Scientist: What surface does this antibody Fv cover on its target, the Sphingomonas growth inhibitor PemK?

The target is: MKRGDVVIAAARGQFTGKPRPYVVVQGDWTLELAATVTLCPITTDLFGIGRVRVPVAAAPGTGLQADSEVEIDRITTLRRSNVAQVVGALPDTVMRRINRSLKNWLDL

The starting heavy chain (HC) and light chain (LC) are: VH: EVQLQQSGAELVRAGSSVKMSCKASGYTFTRSEMNWVKQRPGQGLEWIGYIAPRSDKTKYNEKFKGKTTLTVDKSSSTAYMQLRSLTSEDSAVYFCARLASENGFMTLEYWGQGTTLTVSS VL: DISMTQGTSSLSARLGDRVTISCRASQDIRNLLNWYQQKPDGTVSLLIYYASFLQSGVPSRFSGSGSGTDYSLTISTLEQEDIATYFCQQGYSLPPTFGGGTKLEIK

Backbone model:
């Protein structure tokens, strides 16, 4: 699991939460040791707000079959055990947009 | 309460075209992709494609490219599917179905009642 | 395209029976599998997503299981209203594809 991976996870654990896609936004250097992982949800509820949403096109390498948006304003930290599997990764171009949106959202 | 109300049964001649509709209510039409599915007896279900109502962006199953055109009318919250150059193989029930909002796994959460198309020679 | 096979096209069982419907994918679909119910009047509804998660409002007698290429839908105690055709569908790769369906009848 690395930064930019698209994963299936559940916010409350795999037996009680609805599994859904997230993108890993945590730095790689912390992922080997951390009991938790910091993620942004991915949704097919297409809102189109550029500041808080980053569009992602459906493509085989992403693990997504429908055009989606990354919800920057819903950045969250889950237990590592809540991550069920990696299904793909986002392209570097999308990750650079995510980086810029996170900086803007967090005022960095 | 999401509802997808489809247009009535159609009987049309081979070689002609038909356009059927799917009117959505109970949610914000422009925020969810509308999918279309074909059901023939003995051949099961086939995904045709989807349209994103906000952008008019479409994605088609390659099998249905050239046969099918998906459009929307945002002002009436209605999706349309046109089939061209009809043959007996196009006789089927056609469903519209809305994608589940929180995954990209092609989960079809809400379905219309279906439109029966019969193509006569 | 990923082909989906439901090996049984028709199944008869008694009220109260435990019924299992199988579905096999031509390749690993990573649990990205949905189950749909089509009632005799033609109405289609989602039962199960991600192989094993019940859609809201679906009775708890329905369950899904499996992984990799082999999946199943189980009705623990068959009821009259469960007369329907059941379809699996993979959501792993475009185009999404469906099994041929299993028609369930009460004998």
């Amino acid at each position: 699991m690395k930064r930019g991976d698209v994963v299936i996870a559940a916010a409350r654990g795999q037996f009680t939460g609805k599994p859904r896609p997230y993108v890993v936004v945590q730095g790689d250097w912390t992922l080997e040791l951390a009991a938790t992982v910091t993620l942004c949800p991915i949704t097919t509820d297409l809102f189109g707000i550029g500041r808080v949403r980053v569009p992602v096109a459906a493509a085989p390498g992403t693990g997504l079959q429908a055009d989606s948006e990354v919800e920057i304003d819903r950045i969250t930290t889950l237990r590592r055990s809540n991550v069920a599997q990696v299904v793909g990764a986002l392209p570097d171009t999308v990750m650079r947009r995510i980086n810029r949106s996170l900086k803007n959202w967090l005022d960095l | 309460e999401v509802q997808l109300q489809q247009s009535g049964a159609e009987l049309v001649r081979a070689g002609s075209s038909v356009k059927m509709s799917c009117k959505a209510s109970g949610y914000t039409f422009t925020r969810s992709e509308m999918n279309w599915v074909k059901q023939r007896p003995g051949q099961g279900l086939e995904w045709i494609g989807y349209i994103a109502p906000r952008s008019d962006k479409t994605k088609y199953n390659e099998k249905f490219k050239g046969k099918t055109t998906l459009t929307v009318d945002k002002s009436s919250s209605t999706a349309y599917m046109q089939l061209r150059s009809l043959t007996s193989e196009d006789s089927a029930v056609y469903f519209c179905a809305r994608l589940a909002s929180e995954n990209g796994f092609m989960t079809l959460e809400y379905w219309g009642q279906g439109t029966t198309l019969t193509v006569s020679s | 395209d990923i082909s989906m096979t439901q090996g049984t096209s028709s199944l008869s069982a008694r009220l109260g029976d435990r019924v299992t419907i199988s579905c096999r994918a031509s390749q690993d679909i990573r649990n990205l599998l949905n189950w749909y119910q089509q009632k005799p009047d033609g109405t289609v509804s989602l039962l199960i997503y991600y192989a094993s998660f019940l859609q809201s409002g679906v009775p708890s007698r329905f369950s899904g299981s499996g992984s990799g290429t082999d999946y199943s839908l189980t009705i623990s105690t068959l009821e009259q209203e469960d007369i329907a055709t059941y379809f699996c569908q993979q959501g792993y790769s475009l185009p999404p594809t469906f099994g041929g369906g299993t028609k369930l009848e009460i004998k």

Colleague: HC covers the target loops around T44–F47 and Q65–D67. LC shares Q65 and extends over I8, K18, P19 and the Q85–V87 strand. Numbering is sequential along each chain, and residues without HC or LC belong to the target. The structures and binding effects, however plausible, are computed rather than measured.

Scientist: Might LC F53→G + LC Y92→R + LC S93→F be expected to bind more poorly?

Colleague: Yes, far poorer binding is expected. Originally, LC F53 rests on P19, the LC Y92 backbone hydrogen-bonds to Q65, and LC S93 grazes Q65. Glycine plausibly leaves the proline uncovered, but the mutant cannot be placed reliably, so the cause is uncertain.

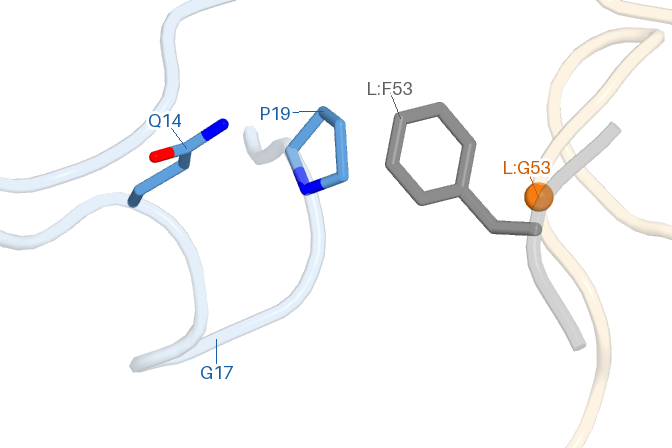
LC F53→G near Q14, G17 and P19, with the old side chain gray, the new one orange and target residues blue. Only one of the repeated predictions is pictured each time, with dashes for its possible hydrogen bonds; a bond that most other predictions lack is treated as absent in the text.

Scientist: Say we introduce HC G104→S + LC P96→Q. Gain, loss or no real change?

Colleague: A large predicted loss. Both original residues sit in CDR3 loops and brush Q65, with the glycine also near T44 and A66. Replacing flexible glycine and rigid proline may distort these loops, though there is no dependable structure to confirm it.

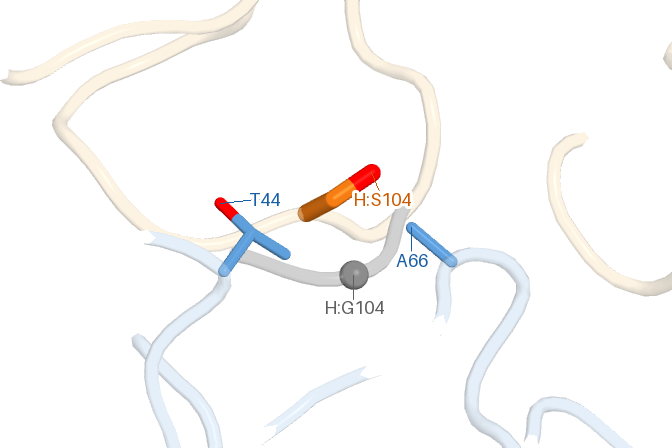
HC G104→S near T44 and A66.

Scientist: I'm worried HC S101→K + LC L32→F might wreck binding. Should I be?

Colleague: No, binding is predicted to improve, and this becomes the working design. In CDR-H3, lysine trades backbone hydrogen bonds with T43–D45 for packing against the acidic D45. In CDR-L1, phenylalanine keeps I8 and reaches V87, covering more hydrophobic surface. Either substitution could be responsible.

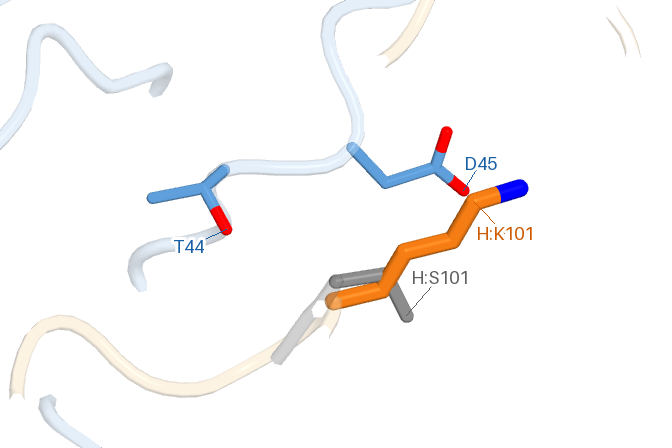
HC S101→K beside T44 and D45.

Scientist: Does HC R31→N + HC L99→F + LC L94→A reduce affinity?

Colleague: Yes, predicted affinity falls sharply. In CDR-H1, the salt bridge from HC R31 to D45 becomes a neutral hydrogen bond, and its F47 packing disappears. HC F99 loses leucine's fit against T44, while the short LC A94 scarcely reaches Q65.

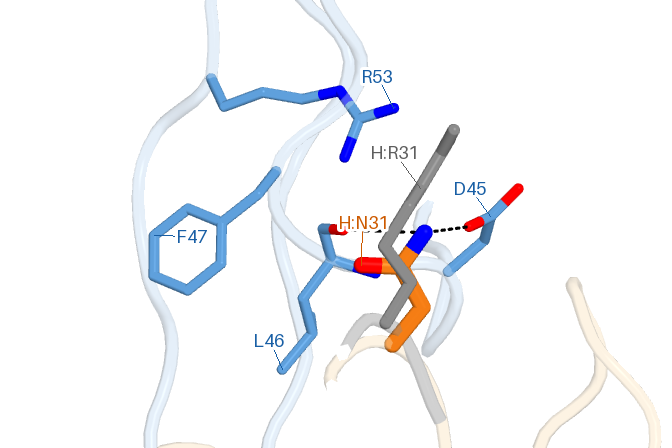
HC R31→N with target D45, L46, F47 and R53.

Scientist: Might HC R31→F + HC R54→N bind more poorly?

Colleague: Yes, poorer binding is expected. HC F31 keeps the backbone bond to L46 and lies against D45 and F47, but cannot form a salt bridge. In CDR-H2, the shorter HC N54 loses arginine's hydrogen bond to the F47 backbone.

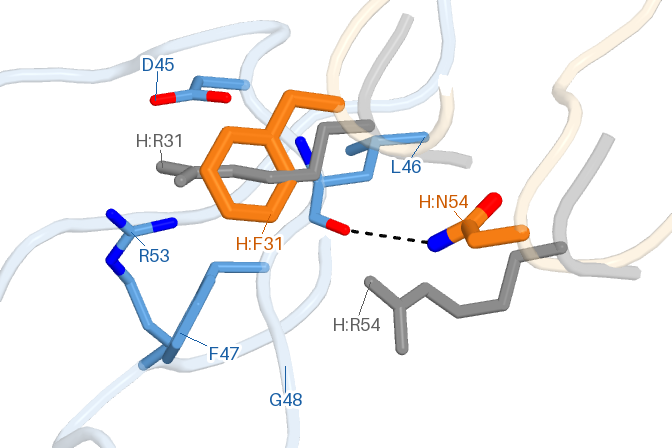
HC R31→F + HC R54→N around target D45–G48 and R53.

Scientist: Suppose we make LC Y49→F + LC Y92→S. Gain, loss or neither?

Colleague: No real change is predicted, so the working design stays. Framework residue LC 49 shifts its packing from P19 to K18. LC 92 bonds to Q65 through its backbone, which serine can do too.

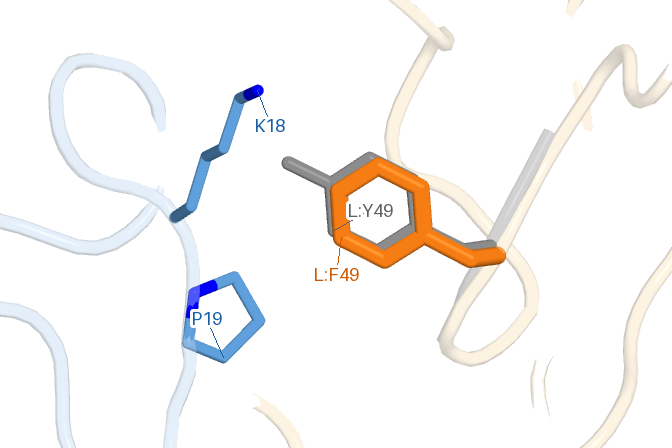
LC Y49→F beside K18 and P19.

Scientist: Should I worry about HC E33→Y + LC F53→Y + LC Y92→K?

Colleague: No, predicted binding improves greatly, and all three carry forward. HC E33 only skims the target, near the similarly charged D67. Tyrosine there nestles against T44, L46 and A66 and hydrogen-bonds to the D67 backbone. The LC substitutions preserve their P19 and Q65 contacts, so HC Y33 looks the likeliest contributor, although it is not tested alone.

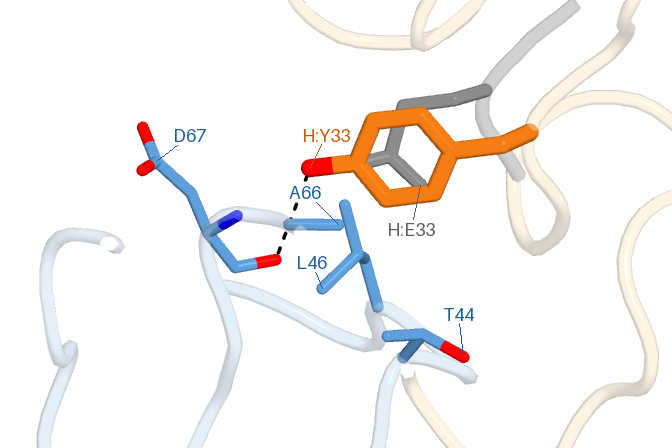
HC E33→Y among T44, L46, A66 and D67.

Scientist: Does HC T28→I + HC M106→E lower affinity?

Colleague: Yes, computed affinity decreases. HC 28 makes no lasting target contact either way. HC M106 lies against Q65, whereas glutamate hardly meets it, suggesting that a charge poorly replaces methionine's nonpolar surface.

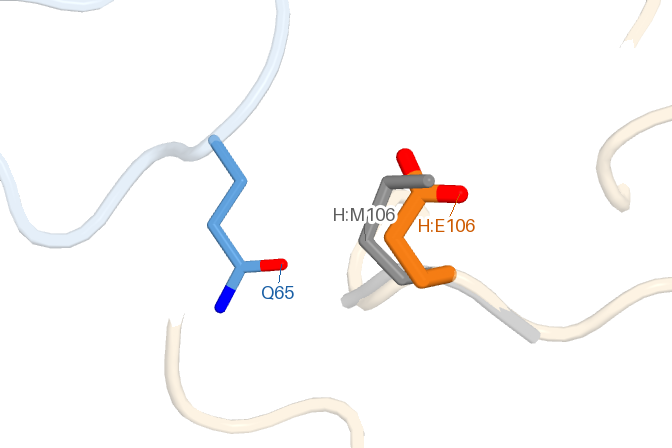
HC M106→E beside Q65.

Scientist: Would you expect LC Y53→N + LC L94→K to bind less well?

Colleague: Yes, weaker binding is predicted. LC N53 still meets P19, but without a broad ring. In CDR-L3, LC K94 exchanges packing on Q65 for hydrogen bonds, which may not repay the cost of taking polar groups out of water.

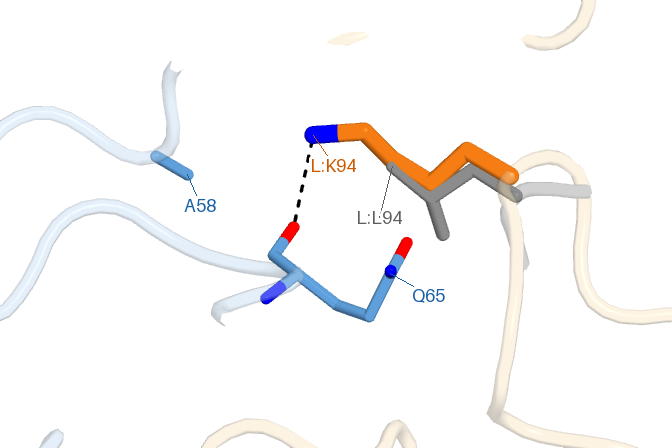
LC L94→K near A58 and Q65.

Scientist: Say we try HC Y33→K + LC L94→M. Which way does binding go?

Colleague: Steeply down, by prediction. HC K33 retains A66 and the bond to the D67 backbone but loses T44 and L46. LC M94 still sits against Q65, so the missing tyrosine ring is the more plausible cause.

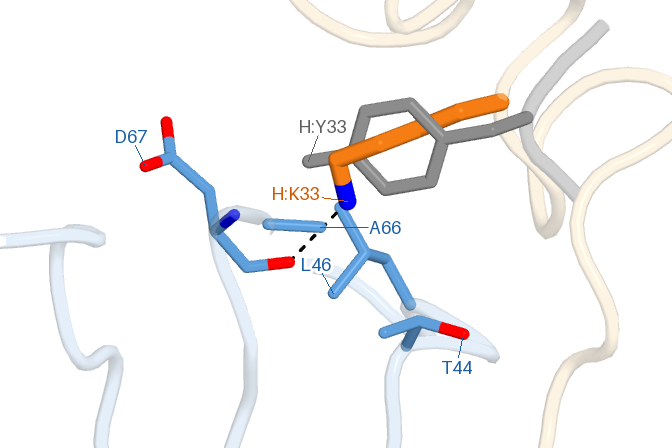
HC Y33→K among T44, L46, A66 and D67.

Scientist: I'm uneasy about HC R31→F + LC F32→Q. Should I be?

Colleague: Yes, binding is predicted to worsen greatly. HC 31 again loses its D45 salt bridge, and polar LC Q32 gives up the ring's packing across I8, Q85 and V87. Their shares of the damage cannot be separated.

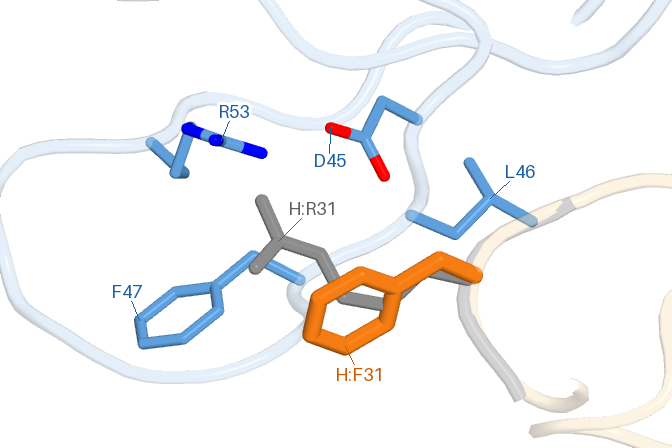
HC R31→F with target D45, L46, F47 and R53.

Scientist: Does LC F32→W + LC L94→F reduce affinity?

Colleague: Yes, modelled affinity drops substantially. Tryptophan keeps I8 and V87 but loses Q85, and LC F94 makes only glancing contact with Q65. Both larger side chains pack less completely, perhaps because their shapes fit poorly.

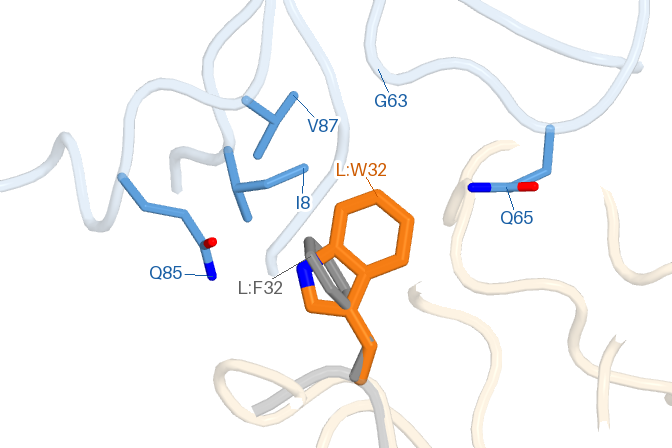
LC F32→W near I8, G63, Q65, Q85 and V87.

Scientist: Might LC F32→I + LC Y49→E bind more poorly?

Colleague: No, similar binding is expected, and the working design is unchanged. Isoleucine loses the packing on I8, Q85 and V87, while glutamate replaces packing on K18 and P19 with a salt bridge to K18. That charge pair may offset the losses.

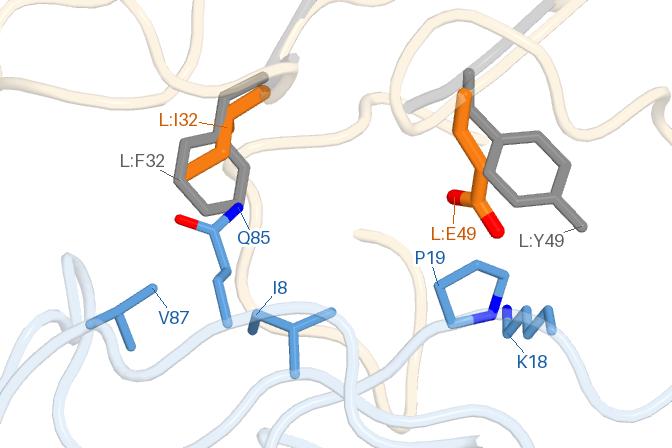
LC F32→I + LC Y49→E with I8, K18, P19, Q85 and V87.

Scientist: Take HC L99→G + LC R30→Y. Gain, loss or little change?

Colleague: A large computed loss. Glycine has no side chain to set against T44. In CDR-L1, LC Y30 keeps its backbone bond to Q85 but lacks arginine's packing there and its side-chain hydrogen bonds to Q85 and the V86 backbone.

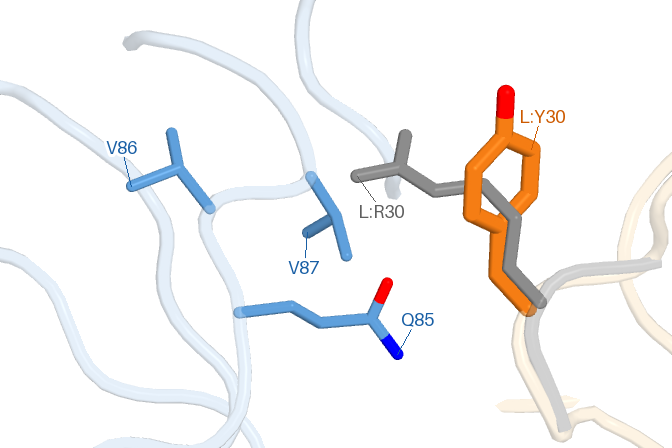
LC R30→Y along Q85, V86 and V87.

Scientist: Should I fear for binding with HC R31→K + HC L99→Y + LC K92→E?

Colleague: Yes, it is predicted to be far weaker. Although still positive, HC K31 misses the D45 salt bridge, so arginine's reach or geometry may matter. HC Y99 leaves T44, and neighbouring backbone bonds to T44 go too. LC E92 reverses a charge but keeps its backbone bond to Q65.

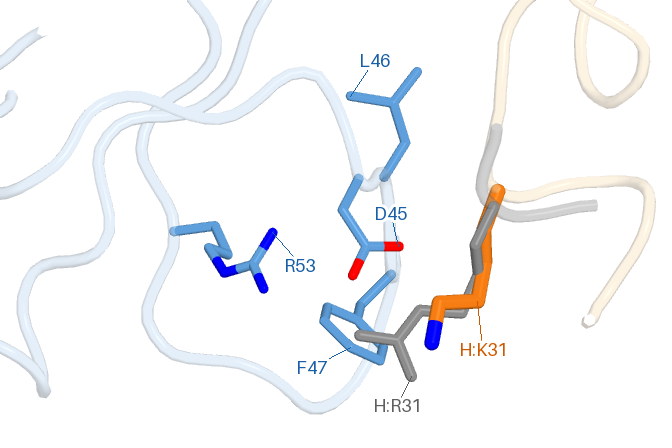
HC R31→K with target D45, L46, F47 and R53.

Scientist: Does HC A52→N + HC N103→V lower affinity?

Colleague: No, predicted affinity rises, and both join the working design. HC N52 just reaches L46, and HC V103 brushes P19–P21, as lightly engaged as the asparagine it replaces. These contacts do not explain the gain. New backbone bonds from HC M106 and LC G91 to Q65 hint that the loops settle differently.

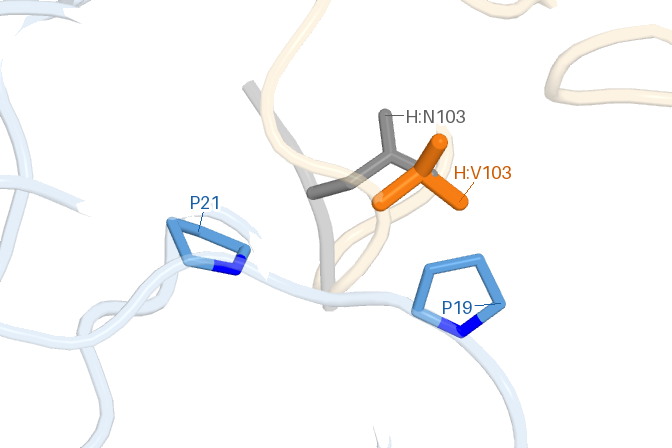
HC N103→V near P19 and P21.

Scientist: Might HC T30→I + LC Y49→R weaken binding?

Colleague: Yes, weaker binding is expected. HC 30 grazes L46 either way. LC R49 replaces tyrosine's packing on K18 with a nearby positive charge, making repulsion a likely cause.

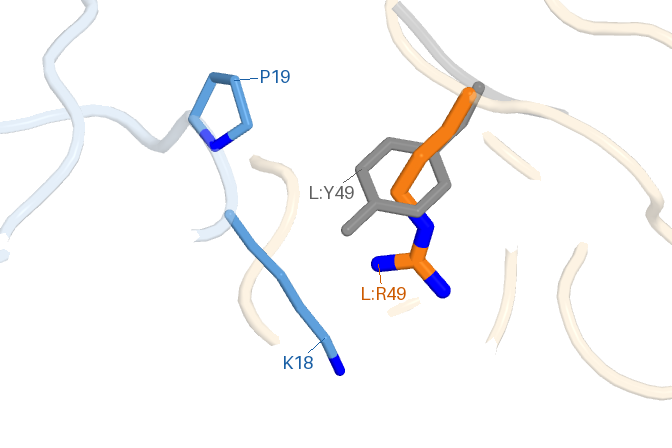
LC Y49→R beside K18 and P19.

Scientist: Which design comes out best overall?

Colleague: The one carrying HC E33→Y + HC A52→N + HC S101→K + HC N103→V + LC L32→F + LC F53→Y + LC Y92→K. It is predicted to bind far better than the start, with a confidently modelled interface.

Its sequence is: VH: EVQLQQSGAELVRAGSSVKMSCKASGYTFTRSYMNWVKQRPGQGLEWIGYINPRSDKTKYNEKFKGKTTLTVDKSSSTAYMQLRSLTSEDSAVYFCARLAKEVGFMTLEYWGQGTTLTVSS VL: DISMTQGTSSLSARLGDRVTISCRASQDIRNFLNWYQQKPDGTVSLLIYYASYLQSGVPSRFSGSGSGTDYSLTISTLEQEDIATYFCQQGKSLPPTFGGGTKLEIK

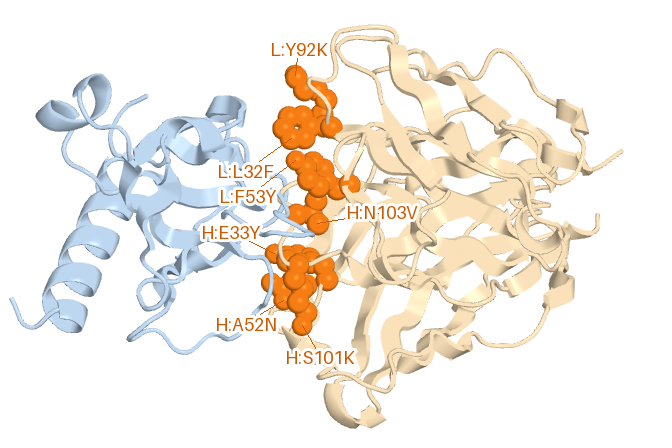
The final complex, with the target pale blue, the binder pale orange and side chains that differ from the start as orange spheres.

Scientist: So what does this target want from a binder?

Colleague: Substitutions come in groups, so individual preferences are inferences. Around T44–F47, the predictions favor tyrosine at HC 33, leucine at HC 99, and HC R31 and HC K101, which both form salt bridges with D45 in the best design. HC K57 and HC R54 likewise pair with D67 and E69.

Elsewhere, they favor phenylalanine at LC 32 over I8 and V87, arginine at LC 30 along Q85–V86, and an aromatic ring at LC 53 on P19. Q65 suits nonpolar HC M106 and LC L94, alongside backbone hydrogen bonds that survive several side-chain changes at LC 92.

They argue against replacing HC R31, putting glycine or rings at HC 99, enlarging LC 32 and LC 94 together, altering HC G104 and LC P96 together, or facing K18 with a positive charge.